# Minibinder design review: a Collinsella DUF86 protein

The target is a DUF86 domain-containing protein from an unclassified Collinsella.

Target sequence: MTEPEIEIFHQMLLRCDDIAGKLDYFDVDESLWQHSPYIRDSFLISVSQIGELVSKISPETCRRYFPDIEWQQIRGMRNIIVHVYANVDYDIVWDVVNEEAPKLKQTLLKNDDIRREYESTLVVEEDIEEDILGYFGALDPIVGDGADGRIPQDGNRP

Starting binder: SLPLSPEAQKFFDEFVKEVGVEEYPGTLEAAGRAIKEARKMDAFKNMSDEDKLAFKLNMIDLVMNQ

Structure prediction before any mutation:
Amino acid sequence: MTEPEIEIFHQMLLRCDDIAGKLDYFDVDESLWQHSPYIRDSFLISVSQIGELVSKISPETCRRYFPDIEWQQIRGMRNIIVHVYANVDYDIVWDVVNEEAPKLKQTLLKNDDIRREYESTLVVEEDIEEDILGYFGALDPIVGDGADGRIPQDGNRP
Amino acid sequence: SLPLSPEAQKFFDEFVKEVGVEEYPGTLEAAGRAIKEARKMDAFKNMSDEDKLAFKLNMIDLVMNQ
Repeated sequence: MTEPEIEIFHQMLLRCDDIAGKLDYFDVDESLWQHSPYIRDSFLISVSQIGELVSKISPETCRRYFPDIEWQQIRGMRNIIVHVYANVDYDIVWDVVNEEAPKLKQTLLKNDDIRREYESTLVVEEDIEEDILGYFGALDPIVGDGADGRIPQDGNRP
Repeated sequence: SLPLSPEAQKFFDEFVKEVGVEEYPGTLEAAGRAIKEARKMDAFKNMSDEDKLAFKLNMIDLVMNQ
């Protein structure tokens, strides 16, 4: 598997994480899905992007490394944005968001090269976000508690 | 939006005021942030499933119309 192909699979994992993150932020279940068009529409871009990414991977790589994935179904997801005004089937989108995207992520992470790439960038991205939000006091110690310049990292953090 | 029970409505109103939800940008991401904060609280955790759904729908409608 080539480095460009590993990066494409990594991007698919990031789109799966975008989906999972949104499900968590809203505590989305089937009831919320059925009642809120705002919630339903917010997933369309991420779902479509997964379909686009598959088109960049050779069919041979897909068959060799992930023979049990229904790649034609995933490739079809790219058409969701093109047909948004025509009639999006939100029952299909729900199945993708709630079941197929988590399953895709689980399957991709069984490959060691993809998993290592994913885990290395996950740590870096978390550190950057926490550093920006959690460590502003360290950058301006005189105004805050000046003396230490440290940001508390204790287990009592809310 | 769906109606909240009287107790859940009281919590919703207090949460909106205390957290300052009315100052949030009118985006779905901001509505999601409010919902995530509410889920940490015992008052939300102890709600019925119907009140939890109604809370989320009312929060989304509130923020998206700001």

All structures here are predicted, and every effect on binding is computed from them rather than measured.

## Helix 2 and the target's Y25

The first variant changes K to A at position 36 and K to Q at position 40, both in binder helix 2, and is expected to be a stronger binder than the start. Position 36 gives up a salt bridge to target D24 but still rests against target Y25, while position 40 makes no lasting contact either way. Binder K56 gains a hydrogen bond to the backbone of target F26. A small residue may let the helix settle beside Y25, though this variant cannot separate the two changes. It becomes the incumbent, the best design so far.

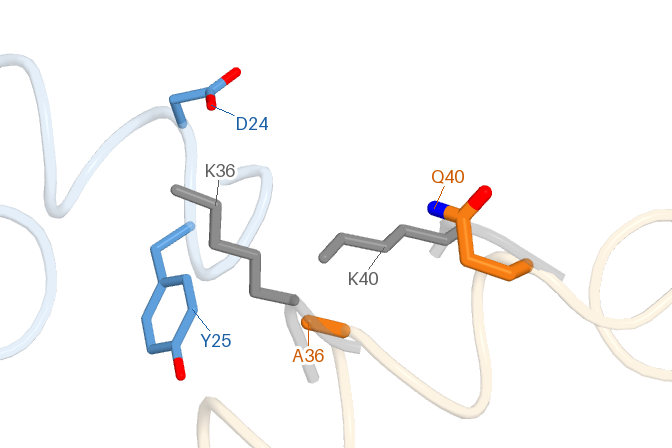
K to A at position 36 and K to Q at position 40 with target D24 and Y25, showing old side chains in gray, new ones in orange and target residues in blue. Each close-up shows one of several predicted models, with close polar atoms joined by dashes; some don't hold up in repeat predictions, and the text doesn't count them.

Changing E to F at position 29 and A to L at position 36 is expected to give a weaker binder. Position 29 leaves target L133 and F136 to lie against and make a backbone hydrogen bond with target Y25, which the new leucine only grazes. The binder moves, and its I35 and K56 lose their contacts with target F26. The added bulk may displace the helix.

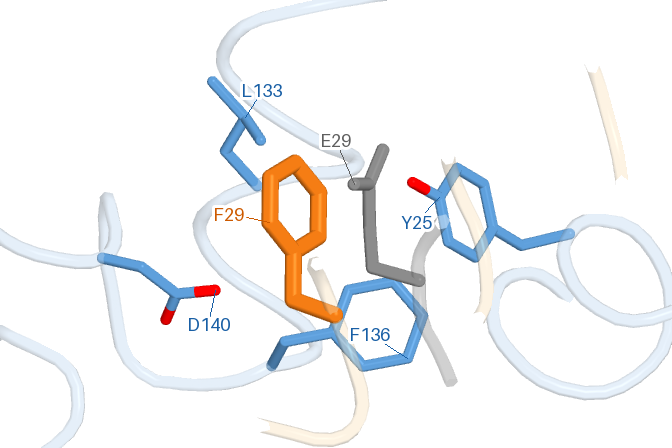
E to F at position 29, with target Y25, L133, F136 and D140.

## Around the target's F26, Y38 and I39

With L to Y at position 28 and L to Q at position 53, the variant is expected to be a far weaker binder. In the incumbent, binder L28 nestles among target F26, Y38 and I39, and binder L53, in helix 4, lies against target S31 and L32. Both changes bring polar groups to these contacts, and the variant cannot be placed reliably on the target.

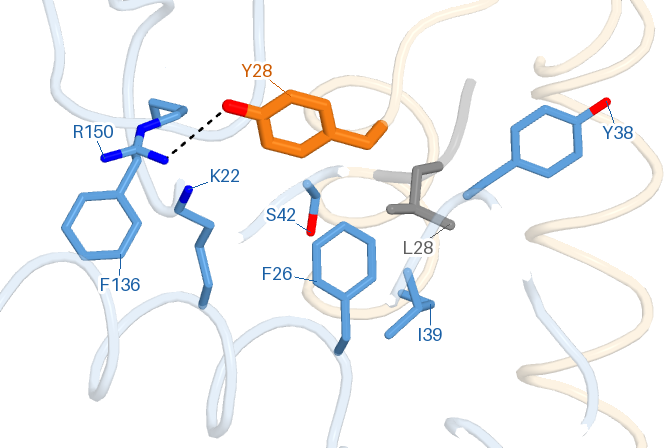
L to Y at position 28, with target residues including F26, Y38, I39 and S42.

L to Y at position 28 alone is also expected to make a far weaker binder, again with no dependable placement. Tyrosine is therefore enough to cause the loss. Its rigid ring and hydroxyl probably do not fit the hydrophobic space that leucine occupies.

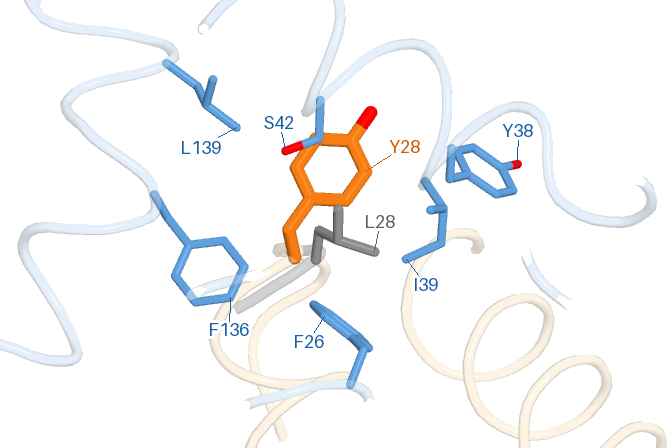
L to Y at position 28, laid onto the incumbent's pose, with target F26, Y38, I39 and S42.

After E to D at position 29, the variant is expected to be about as strong a binder as the incumbent, which stays. The shorter acid leaves target L133 and F136 and just brushes target Y25. The binder repositions, and its L53 reaches target H35. The glutamate's contacts thus appear dispensable, or are offset by the new one.

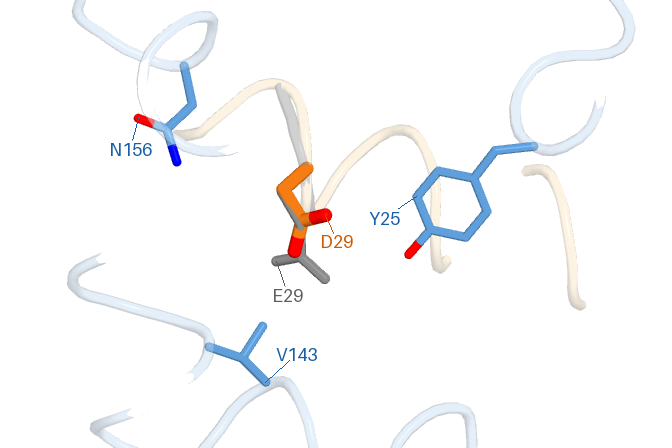
E to D at position 29, with the old binder laid onto the new pose beside target Y25, V143 and N156.

A weaker binder is expected from A to G at position 31 together with N to L at position 65. The original residues only skim target F26 and Y38, respectively, and neither replacement holds a contact. The binder shifts, and its I35 and K56 again lose their links to target F26. Glycine may loosen helix 2, but either change could be responsible.

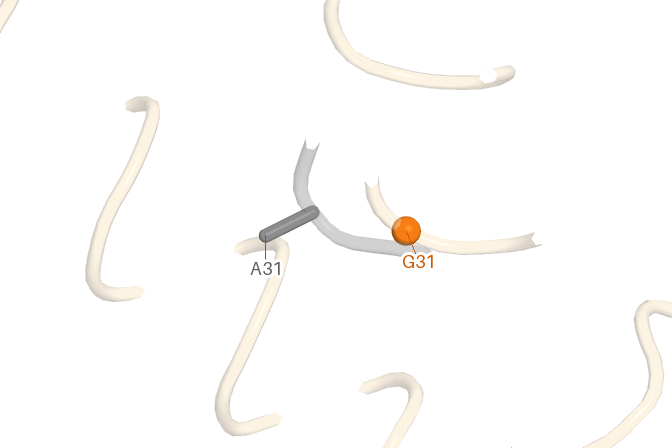
A to G at position 31, with no target residue close enough to be drawn.

The single change of I to V at position 60, in helix 4, is expected to yield a far weaker binder. Isoleucine spans target F26, Y38 and I39, whereas valine, one carbon smaller, reaches only Y38. Binder K56 also loses its hydrogen bond to the target F26 backbone. The missing carbon probably leaves a gap in the hydrophobic center of the interface.

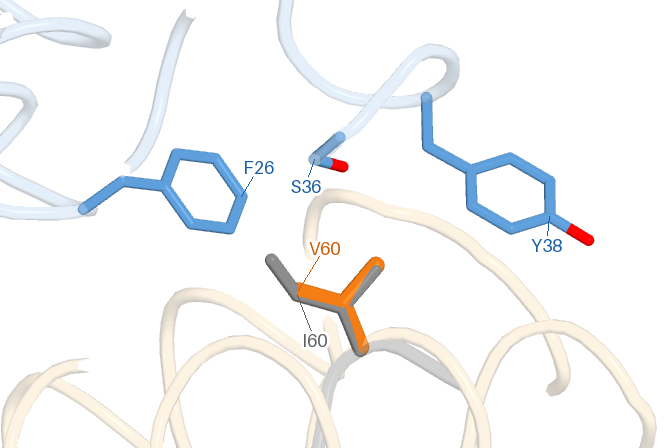
I to V at position 60, with the old binder laid onto the new pose beside target F26, S36 and Y38.

The variant with L to F at position 28 and G to N at position 32 is expected to be a far weaker binder. Its position on the target is uncertain, so its contacts cannot be read. Phenylalanine may crowd the leucine site, as tyrosine seems to. Asparagine could also clash where binder G32 passes close to target Y25 and F26.

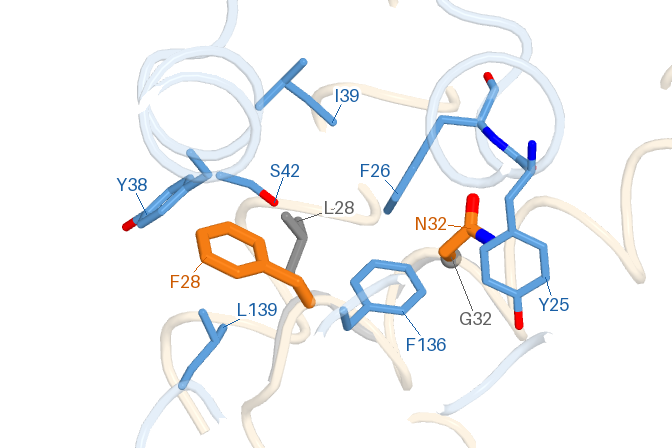
L to F at position 28 and G to N at position 32, laid onto the incumbent's pose, with target Y25, F26, Y38 and I39.

## Helix 4 and its partners in helix 2

When K changes to Q at position 56, the result is expected to be a weaker binder. The lysine hydrogen-bonds to the backbones of target F26 and D27, forms a salt bridge with D27 and leans on target L32. Glutamine, shorter and uncharged, keeps none of this. As the binder moves, its R39 trades a bond to the target D24 backbone for one to F26, and its A36 leaves target Y25. Lysine's reach and charged tip seem to hold the helices in register.

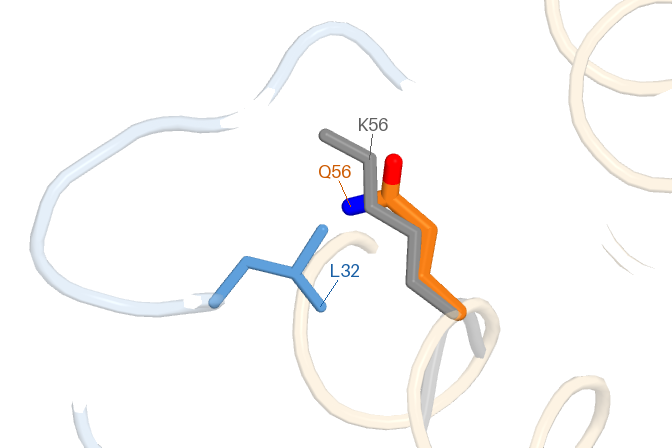
K to Q at position 56, with the old binder laid onto the new pose beside target L32.

Combining M to E at position 64 with N to R at position 65 is expected to produce a far weaker binder. The glutamate stays against target Y38 and adds a hydrogen bond to it, while the arginine finds no regular partner. The binder slips, bringing its L53 to target H35 but breaking the bond from its K56 to the target F26 backbone. One possible cost is burying a charge where methionine offered a nonpolar surface.

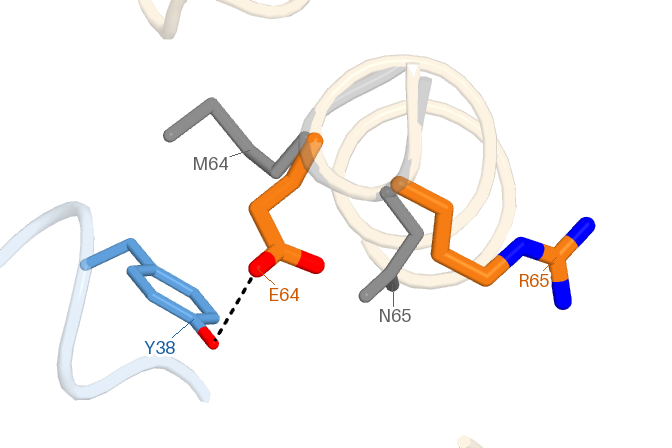
M to E at position 64 and N to R at position 65, with the old binder laid onto the new pose beside target Y38.

L to A at position 28, paired with L to M at position 57, is expected to leave a far weaker binder. No trustworthy arrangement of the complex emerges. Alanine would vacate much of the space among target F26, Y38 and I39, and methionine might fit less well than leucine against target L32, H35 and S36. Their separate effects are unknown.

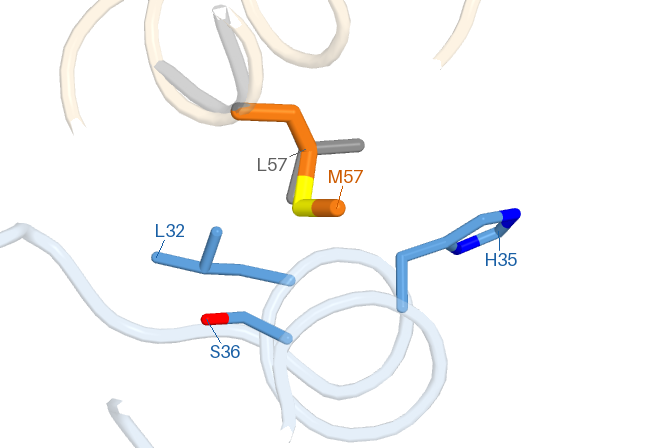
L to M at position 57, laid onto the incumbent's pose, with target L32, H35 and S36.

With A to P at position 36 and N to D at position 65, a weaker binder is expected. Proline still meets target Y25, and aspartate grazes target Y38 as asparagine did, but binder K56 loses its bond to the target F26 backbone. Proline lacks the amide hydrogen that a helix uses, so distortion of helix 2 is plausible.

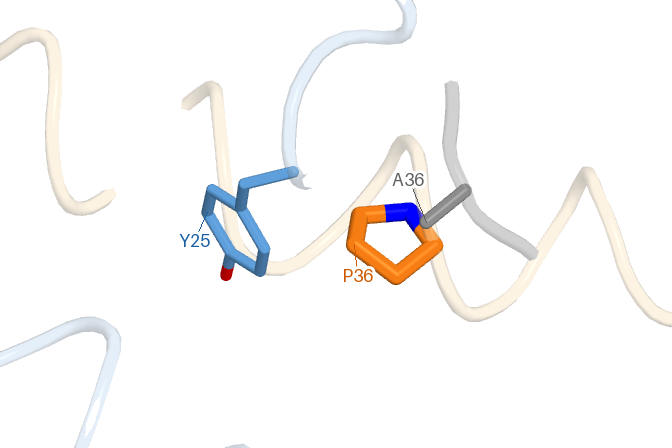
A to P at position 36, with target Y25.

Changing L to V at position 28 is expected to make a weaker binder. Valine keeps target F26 and picks up target S42, but loses target Y38 and I39. Taken with the other replacements here, this suggests that the site needs leucine's particular length and shape, beyond hydrophobicity alone.

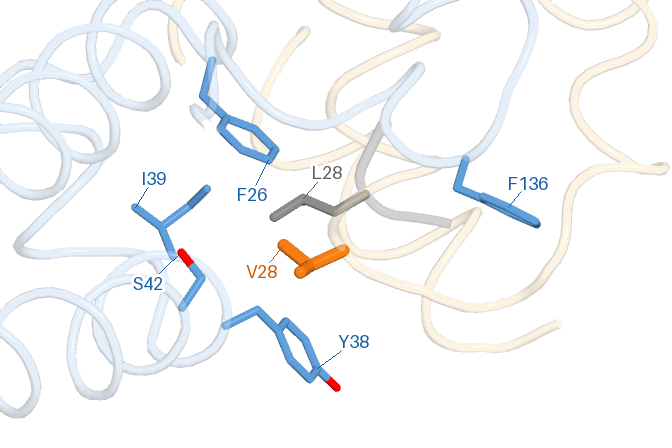
L to V at position 28, with target F26, Y38, I39, S42 and F136.

The variant carrying R to M at position 33 and L to G at position 53 is expected to be a weaker binder. Position 33 exchanges a backbone hydrogen bond to target Y25 for contact with target I151, and the binder sits differently. Glycine removes the side chain that covered target S31 and L32 and may make helix 4 less stable, though its share of the loss is unclear.

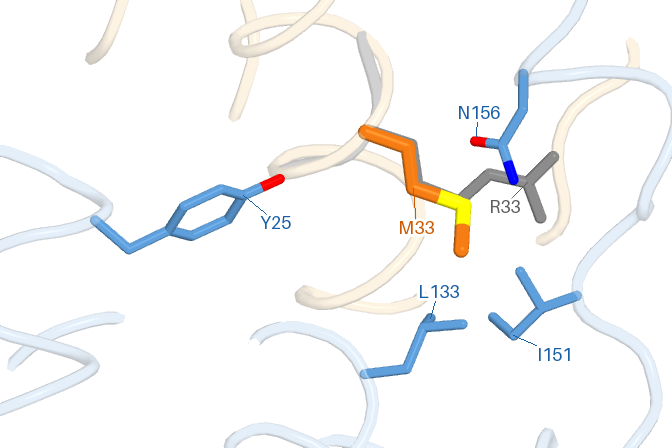
R to M at position 33, with the old binder laid onto the new pose beside target Y25, L133, I151 and N156.

## Helix 2 from position 33 to 40

I to V at position 35 is expected to give a stronger binder. Valine keeps the contact with target F26, while binder A31 now sits firmly against that ring and binder L53 extends to target H35. Binder K56 loses its salt bridge to target D27 but retains its backbone bonds. The smaller side chain may allow a closer fit around F26. This variant becomes the incumbent.

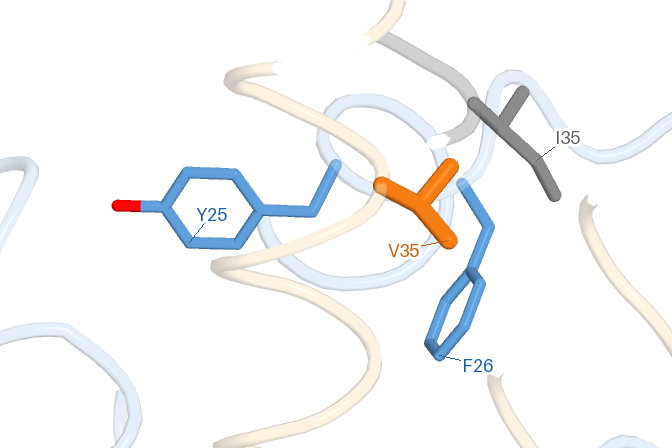
I to V at position 35, with target Y25 and F26.

Changing Q to K at position 40 restores the starting residue and is expected to give a weaker binder. Neither side chain consistently touches the target, so direct contacts do not explain the result, although the binder shifts. Glutamine is favored in this background and may have contributed to the first variant's gain.

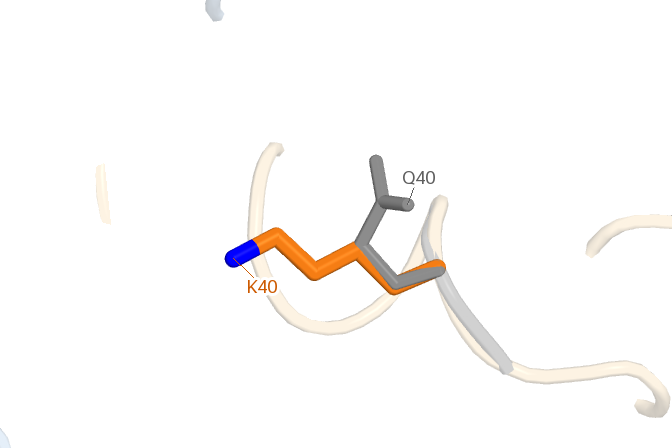
Q to K at position 40, with the old binder laid onto the new pose and no target residue close enough to be drawn.

For R to G at position 33 with A to G at position 36, the expectation is a far weaker binder. In this incumbent, binder R33 has no persistent contact, while binder A36 rests on target Y25 and shares a backbone-to-backbone hydrogen bond with it. Both glycines only brush Y25. The binder moves, and its L53 leaves target H35, although its K56 regains the salt bridge to target D27. Two nearby glycines probably make the helix too flexible.

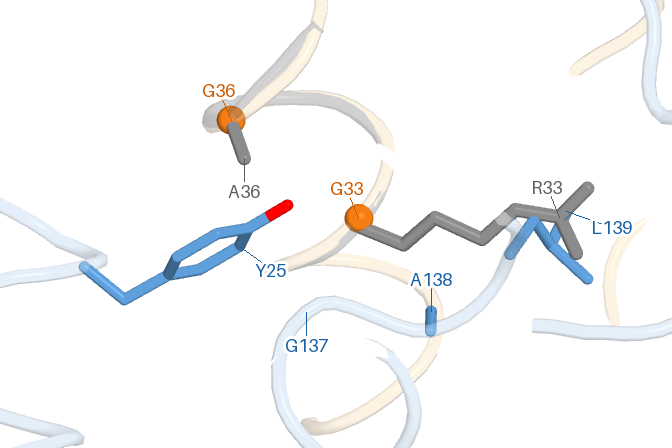
R to G at positions 33 and A to G at 36, with the old binder laid onto the new pose beside target Y25, G137, A138 and L139.

## The assembled interface

The best design carries I to V at position 35, K to A at position 36 and K to Q at position 40. It is expected to be a far stronger binder than the start, and its interface is predicted with confidence.

Final binder: SLPLSPEAQKFFDEFVKEVGVEEYPGTLEAAGRAVAEARQMDAFKNMSDEDKLAFKLNMIDLVMNQ

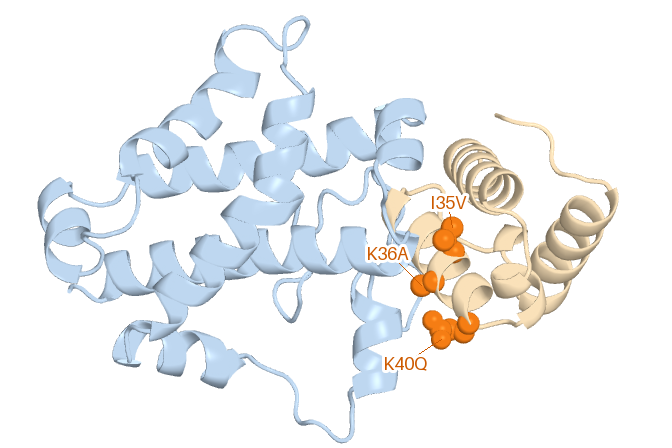
The whole final complex, with the target in pale blue, the binder in pale orange and side chains that differ from the start as orange spheres.

## What the target wants

The predictions favor a closely fitted hydrophobic center, with binder L28 and I60 both meeting target F26, Y38 and I39. Valine is disfavored at either position, as is tyrosine at 28. Binder M64 covers target Y38, and binder L53 and L57 lie along target L32 and H35. These are best kept nonpolar, though they were only changed alongside other positions.

Near target Y25 and F26, compact side chains are favored: binder A31, V35 and A36. Every variant that introduces glycine or proline into the helices fares worse, although each also carries a second change.

Among polar residues, the predictions favor lysine at binder position 56, whose hydrogen bond to the target F26 backbone tracks the outcomes better than its salt bridge does. Binder R39 engages target D24 and D27 but is untested. Position 29 accepts either acid, and position 40 favors glutamine over lysine. An added salt bridge or hydrogen bond is a poor reason to disturb the fit around target F26.